# A minibinder against a TetR family regulator

The target is a TetR family transcriptional regulator from Actinomycetes.

Target sequence: MTHSRPAEAVHEPRDPARTPAVQARRAELLDRLCELFLAEGFAHFTLDELAGRMHCSKSTLYTLAHSKEQLAVRVVGHFFKRATANIERRVAECTDPRSRMRTYLKAAAAELAPASRRFIADMASNPATRASYESNARAAADRIRQDVHEGVRTGVFREVDSALVAEMVGLTLSAIQRGEISERTGLSDAAAFDALSDFLVGGLSASEADPVRSTEEHGTEEN

Starting binder: MFYELFKAAKNYKGSENLQKFGEAAEKFFDSDNFDFESWQEFFKAARKLSPDEKEKLLKMMRELQ

The predicted pose of the binder on its target:
Amino acid sequence: MTHSRPAEAVHEPRDPARTPAVQARRAELLDRLCELFLAEGFAHFTLDELAGRMHCSKSTLYTLAHSKEQLAVRVVGHFFKRATANIERRVAECTDPRSRMRTYLKAAAAELAPASRRFIADMASNPATRASYESNARAAADRIRQDVHEGVRTGVFREVDSALVAEMVGLTLSAIQRGEISERTGLSDAAAFDALSDFLVGGLSASEADPVRSTEEHGTEEN
Amino acid sequence: MFYELFKAAKNYKGSENLQKFGEAAEKFFDSDNFDFESWQEFFKAARKLSPDEKEKLLKMMRELQ
């Protein structure tokens, strides 16, 4: 009797909330929320206050997240993903490993520069946003380690120095993310990234695998 | 702007590597948080792009502006 009944059609209709126009509007709202959060933090706002500042309804904010905590996670996640895209676009213009690593760290510092101390503290006090920063710090360490390994493979960096430097970078980025560098030195996270960039470029560029000018400059011989 | 770029790359029939990049990028950027594993797949896909494929991607980005 029911030996060959056709299965019902298995088609999911296109979700209207995922069209390019809707995604663009959501990205624009997330960008404005990012700017607000970077400047003022986020833990002290109610959803009513956020809606007021964004000139939208609470129901508009609910299209982004089901709670204020989830909204913070989404806004912080959006910030770090936007930062990743901006940094990689700048790095893509670089043709050598030294310039690429310098550009990465400088661009990362620039993305973090607008982050207020309140924003950093609010991220640290919320487990889910802290996890996003932890994941971003892990990604940055992995990204730098790959650049260092590529530099060794292509003869630009010394192998023994690069193994230690890759581990030092990972440890330092983790300490920055945990707030330990700021607590001990008073540097902002952006300033710490910037200082790390200068240190790494100077240290790795003294490699014996780069013989061109490694021993030439004894002083200001040329003006 | 990034959303259209990743869709263009995913649909670019001239390069399997650009298609995989577009797929990985969409996965990473569509998530609600910053997820390390999806970032890792995105970065791995980006690293597989040749210089010519990277230039094509930059050209796509310029054309979408």

All structures and binding effects described here come from computation, and none is an experimental result.

## The binder's central loop and surrounding helices

The first variant changes the binder's N to H at position 33, F to L at 34 and F to Y at 43. In the loop, N33 only grazes the target while F34 lies against target F80, S132, S135, N136 and A139; on helix 3, F43 meets target R143 and Q146. The variant ranks far lower than the start and has no reliable pose. Leucine may fill the broad site of F34 poorly, though the three mutations cannot be separated.

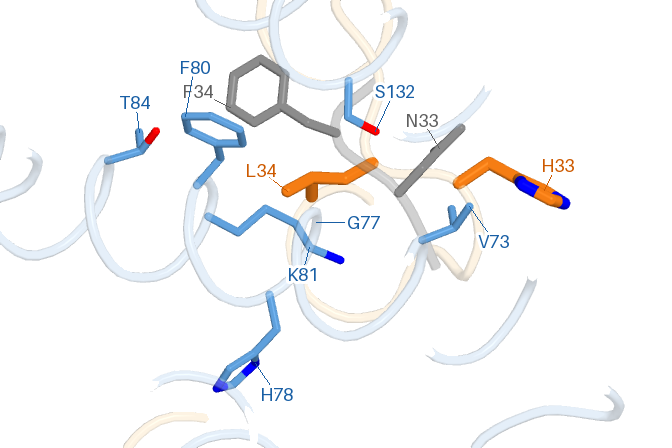
F to L at 34 and N to H at 33, overlaid on the earlier pose near target F80, K81 and S132, with old side chains gray, new ones orange and target residues blue. In every panel, a dashed line is a polar contact in that particular model; the text counts only contacts that most of the models share.

Again from the start, F to M at position 28, F to H at 42 and R to I at 47 are combined. F28 rests on target K81 and T84, F42 brushes T84, and R47 hydrogen-bonds to target Q146. The predicted effect is strongly negative, and the binder's placement becomes uncertain. Losing two phenyl rings could weaken both its core and its binding face.

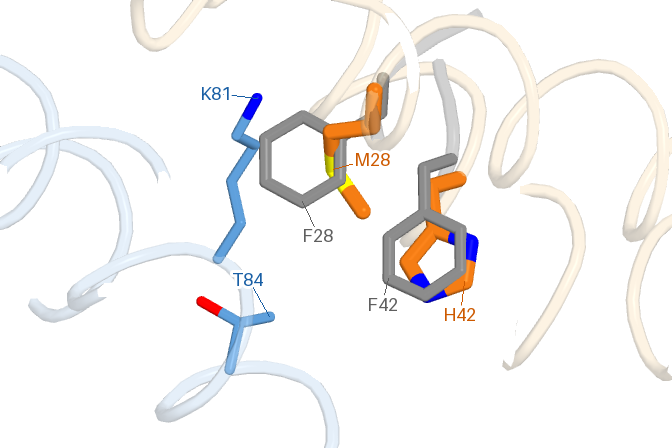
F to M at 28 and F to H at 42, overlaid on the earlier pose beside target K81 and T84.

Next come F to T at position 28, F to L at 29 and F to L at 34. All replace contacting rings, including F29, which covers target K81 and A85 and makes a backbone hydrogen bond to K81. This variant is predicted to bind far worse, with no dependable pose. The smaller side chains probably leave gaps in the packing.

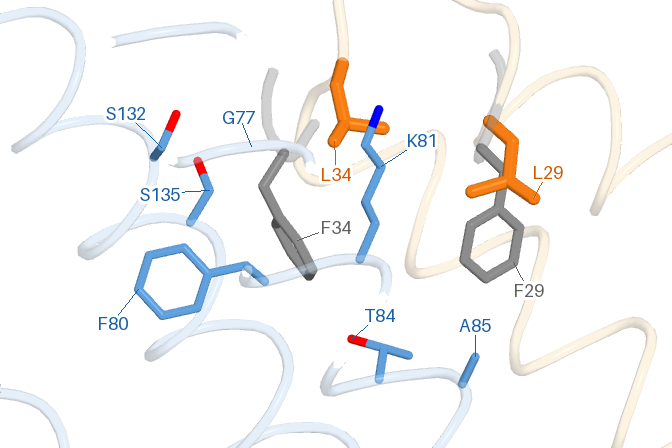
F to L at 34 and 29, overlaid on the earlier pose near target F80, K81 and A85.

Another variant takes F to Y at position 2, Y to E at 3 and E to K at 23. On helix 1, F2 contacts target A85 and R89, and Y3 contacts target Q23; the binder's E23 has no lasting partner. It ranks far lower and yields no trustworthy pose, so the start remains the current lead. A hydroxyl may fit badly at position 2, or the altered charges may disturb the fold.

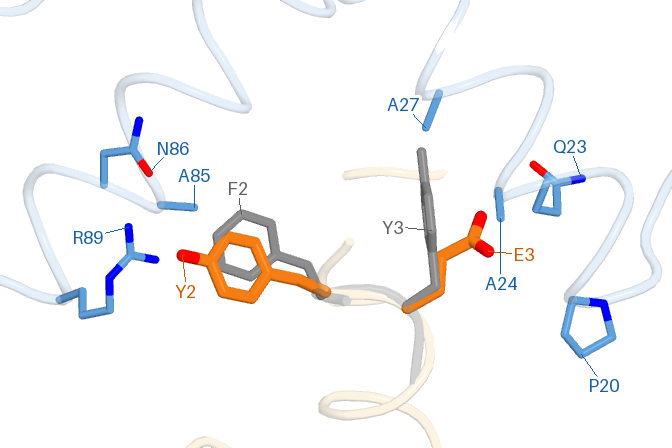
F to Y at 2 and Y to E at 3, overlaid on the earlier pose near target Q23, A85 and R89.

## The binder's helix 3 and C-terminus

F to Y at position 43 returns, now with Q to E at 65. F43 lies along target R143 and Q146, while the terminal Q65 makes no stable contact. The pair ranks higher and becomes the current lead. Y43 keeps the packing and adds a hydrogen bond to R143, E65 forms a salt bridge with target R89, and the binder's R62 gains one with target E93. Either mutation could help, since both supply polar partners for arginines.

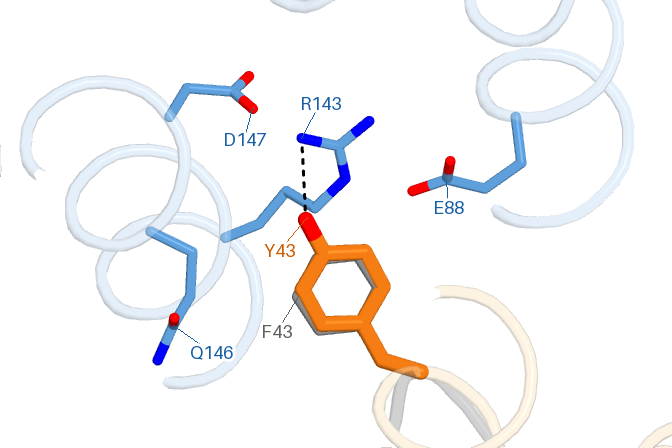
F to Y at 43, with target R143 and Q146.

On this background, F to Y at position 36 is paired with R to K at 47. F36 sits against target R138 and A139, and R47 now forms a salt bridge with target E150. The ranking is essentially unchanged, and neither mutation is kept. Y36 adds packing and a hydrogen bond to target D142, and the F34 backbone bonds to target S132. However, K47 trades the salt bridge for a hydrogen bond to target Q146, and R62 loses E93, so gains and losses may cancel.

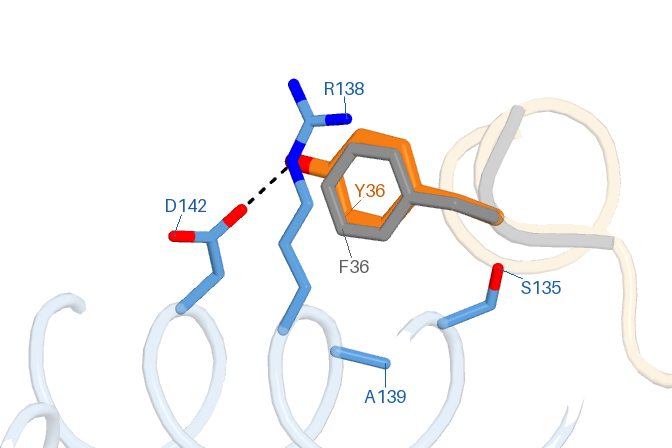
F to Y at 36, with target R138, A139 and D142.

The same F to Y at position 36 is then joined by F to W at 42, where the phenyl ring only skims target T84. This combination is predicted to bind better and becomes the current lead. Y36 again reaches target D142, the F34 backbone bond reappears, and the larger W42 settles against T84. Meanwhile F28 leaves T84, D32 packs less on target R74, and Y43 loses its hydrogen bond. Comparison with the previous variant suggests that tryptophan helps, although retaining R47 may also matter.

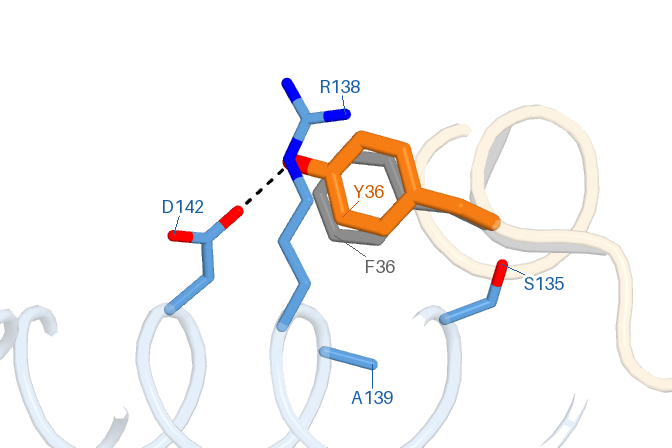
F to Y at 36, beside target S135, R138, A139 and D142.

## The binder's aromatic face and its edges

Three rings are enlarged together: F to W at position 2, F to Y at 28 and F to Y at 34. F2 touches target A85, N86 and R89, F28 touches target K81, and F34 spans the site between target F80 and A139. The predicted effect is sharply negative. W2 loses N86, and Y34 loses K81 and the backbone bond to target S132. The binder's hydrogen bonds to K81 also rearrange, with Y28 and S31 gaining and F29 losing. This patch may have little room for extra atoms.

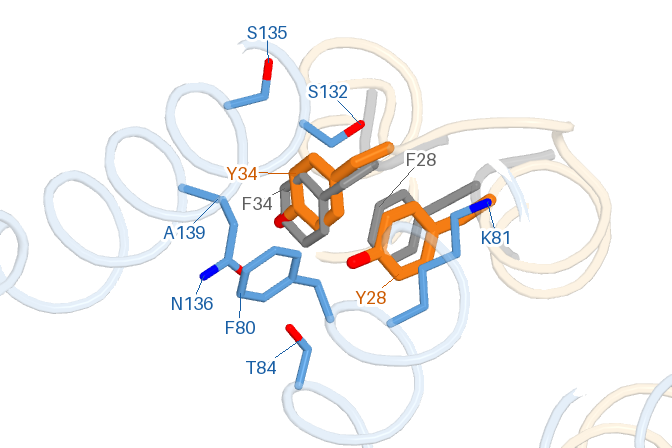
F to Y at 34 and 28, near target F80, K81 and S132.

The next mutations are A to L at position 46, which has no regular target contact, and M to A at 61, where helix 4 leans on target R89. The variant ranks about level and is set aside. A61 no longer reaches R89, the E65 salt bridge disappears, and Y36 packs less on target D142. In possible compensation, L46 and W42 meet target E88, and Y43 regains its hydrogen bond.

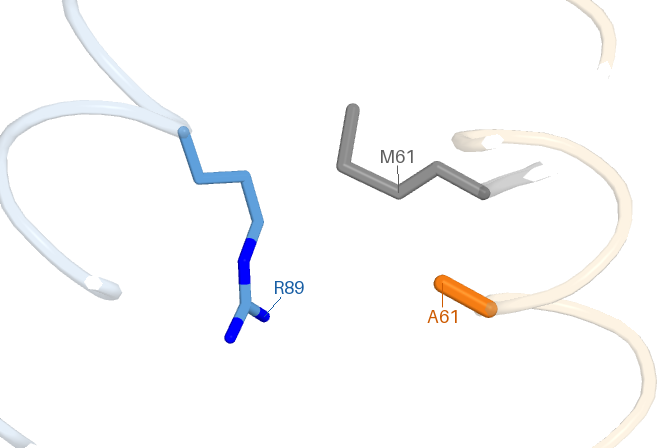
M to A at 61, beside target R89.

W to F at position 39 accompanies R to K at 47. In the current lead, W39 covers target A139 and D142, and R47 rests on target Q146. Binding is predicted to be much worse. F39 keeps A139 but exchanges D142 for target T84, and K47 merely brushes target E150. W42 slides from T84 to target A85, and E65 loses its salt bridge. Since K47 appeared earlier in a neutral variant, the smaller ring at 39 is the likelier cause.

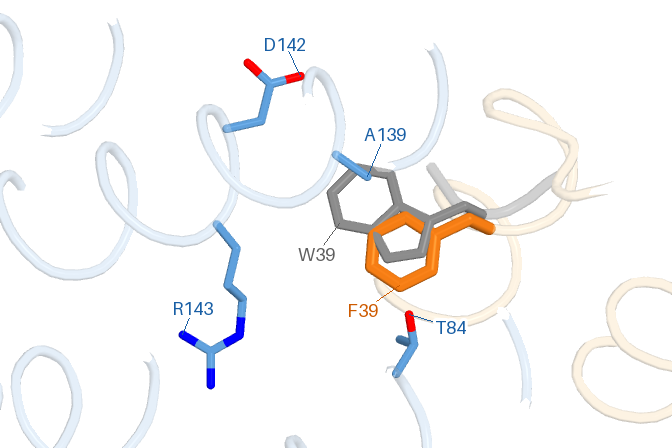
W to F at 39, among target T84, A139, D142 and R143.

F to N at position 34 and R to L at 47 replace the loop's broadly packed ring and the arginine on target Q146. The variant ranks far lower and cannot be placed with confidence. A small polar amide is probably a poor substitute for the ring, though leucine may contribute to the loss.

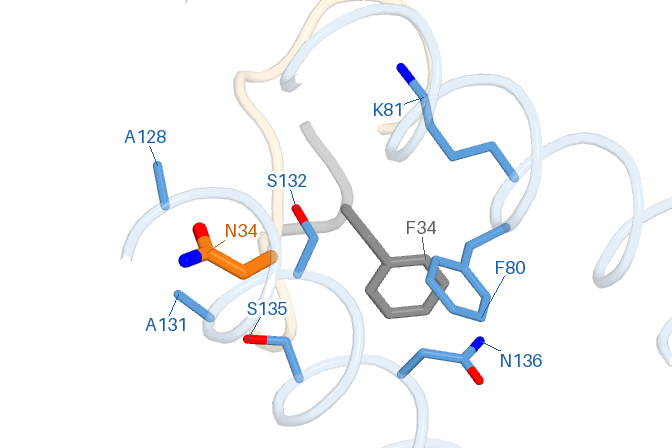
F to N at 34, overlaid on the earlier pose near target F80, S132 and N136.

## The binder's periphery

Y to A at position 3, S to L at 38 and D to K at 52 all alter residues with no persistent target contact in the current lead. The predicted effect is positive, and all three are carried forward. None of the new side chains engages the target, although the binder's L58 now reaches target A92. The contacts do not readily explain the gain; a steadier fold is one possibility.

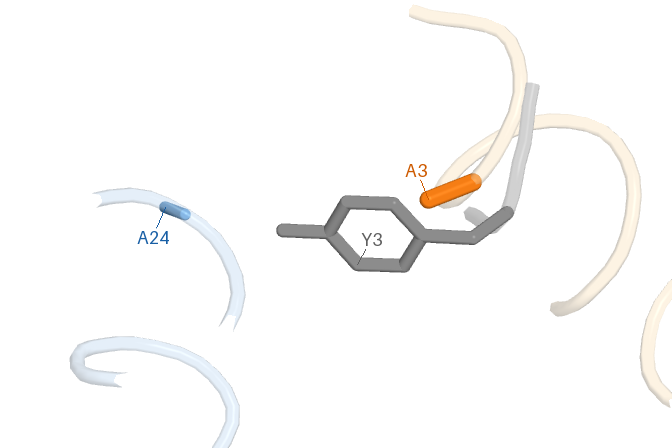
Y to A at 3, near target A24.

Two lysines are introduced, by E to K at position 16 and N to K at 33. E16 has no settled contact, and N33 skirts target V73, G77, K81 and S132. The ranking hardly moves, and the current lead stays. K16 remains free and K33 touches just as lightly, suggesting that these positions tolerate positive charge.

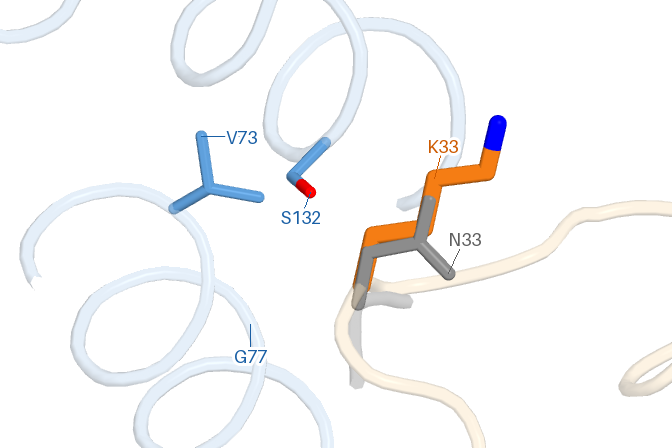
N to K at 33, near target V73, G77 and S132.

## Binder residues facing the target's charges

One variant combines Y to H at position 36 with E to R at 65. Y36 lies over target S135, R138, A139 and D142, hydrogen-bonding to the last, while E65 pairs with target R89. It is predicted to bind worse. H36 keeps the hydrogen bond but no longer packs on D142, and R65 finds no partner. D32 also loses its salt bridge to target R74, and L58 leaves target A92. Both the smaller ring and the reversed charge are plausible causes.

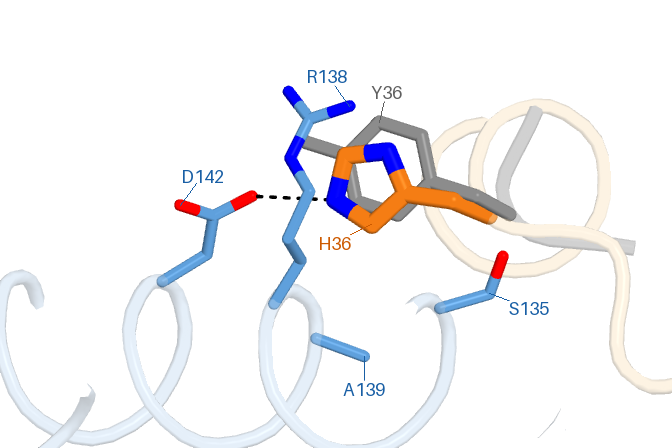
Y to H at 36, with target S135, R138, A139 and D142.

Y to R at position 36 is tried with W to H at 42, replacing the rings on target D142 and T84. The result ranks much lower. R36 forms a salt bridge with D142, and the binder's Q40 adds a hydrogen bond there, but R36 crowds the like-charged target R138 and leaves target S135 and A139. H42 loses T84, and F2 loses target N86. The new polar bonds apparently cannot offset repulsion and lost packing.

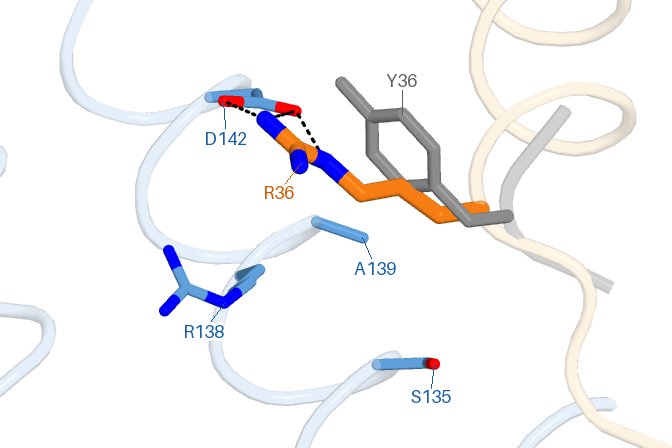
Y to R at 36, near target R138 and D142.

K to S at position 7 and D to A at 30 remove two charges, the first without a consistent target partner and the second just touching target K81. The predicted effect is neutral, and neither is retained. S7 and A30 behave like their predecessors, although W42 slips off target T84. Neither charge appears important.

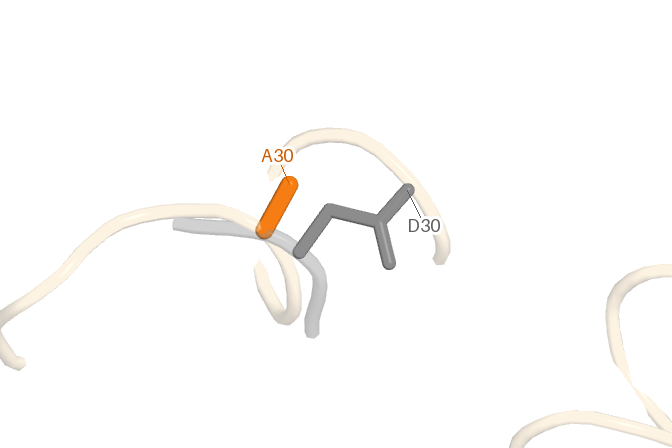
D to A at 30, with no target residue near enough to draw.

F to M at position 28 is combined with Y to E at 43. F28 rests on target K81, and Y43 on target R143 and Q146. This variant ranks lower and is dropped. M28 still contacts K81, and W42 gains target A85. E43 forms a salt bridge with R143 but gives up the ring's packing and approaches the negative target E88, which may outweigh the new bond. Methionine could share the blame.

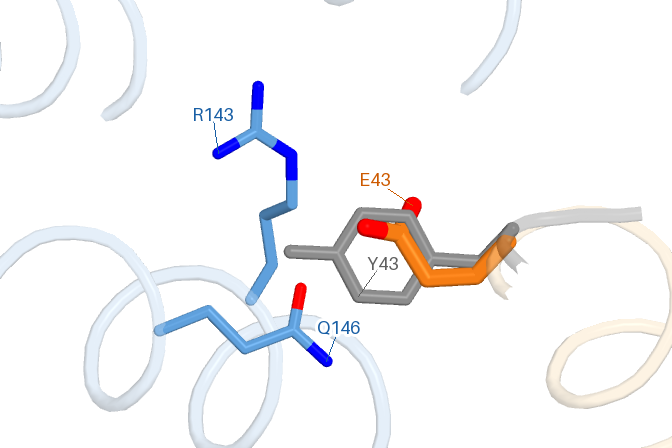
Y to E at 43, with target R143 and Q146.

## The complete interface

The best design ranks far higher than the start and has a confidently predicted interface. It carries Y to A at position 3, F to Y at 36, S to L at 38, F to W at 42, F to Y at 43, D to K at 52 and Q to E at 65.

Final binder: MFAELFKAAKNYKGSENLQKFGEAAEKFFDSDNFDYELWQEWYKAARKLSPKEKEKLLKMMRELE

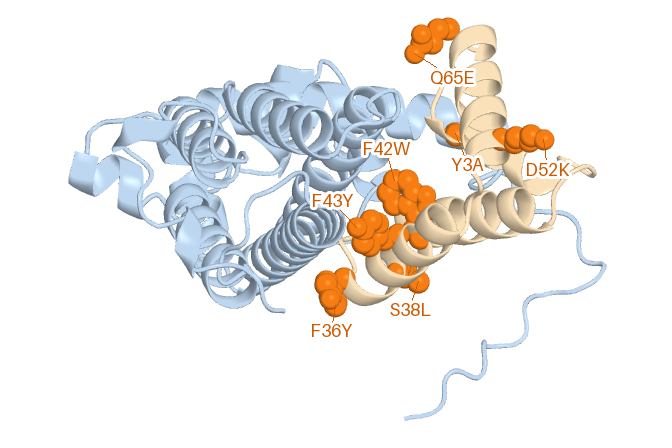
The final complex, with the target pale blue, the binder pale orange and side chains that differ from the start as orange spheres.

The predictions favor an aromatic binder face, though each preference is inferred from combined mutations. Phenylalanine suits position 34, between target F80 and A139, and positions 2, 28 and 29, along target K81, A85 and R89. Tryptophan suits 39, over target A139 and D142, and 42, beside target T84. Tyrosine suits 36, where it both packs on and hydrogen-bonds to D142, and 43, against target R143 and Q146.

Around these rings, the favored design has complementary charges: binder D32 opposite target R74, E65 opposite target R89, and R62 opposite target E93. The predictions argue against shrinking the central rings, enlarging those at 2, 28 and 34 together, or trading a ring for a salt bridge beside a like charge, such as target R138 or E88.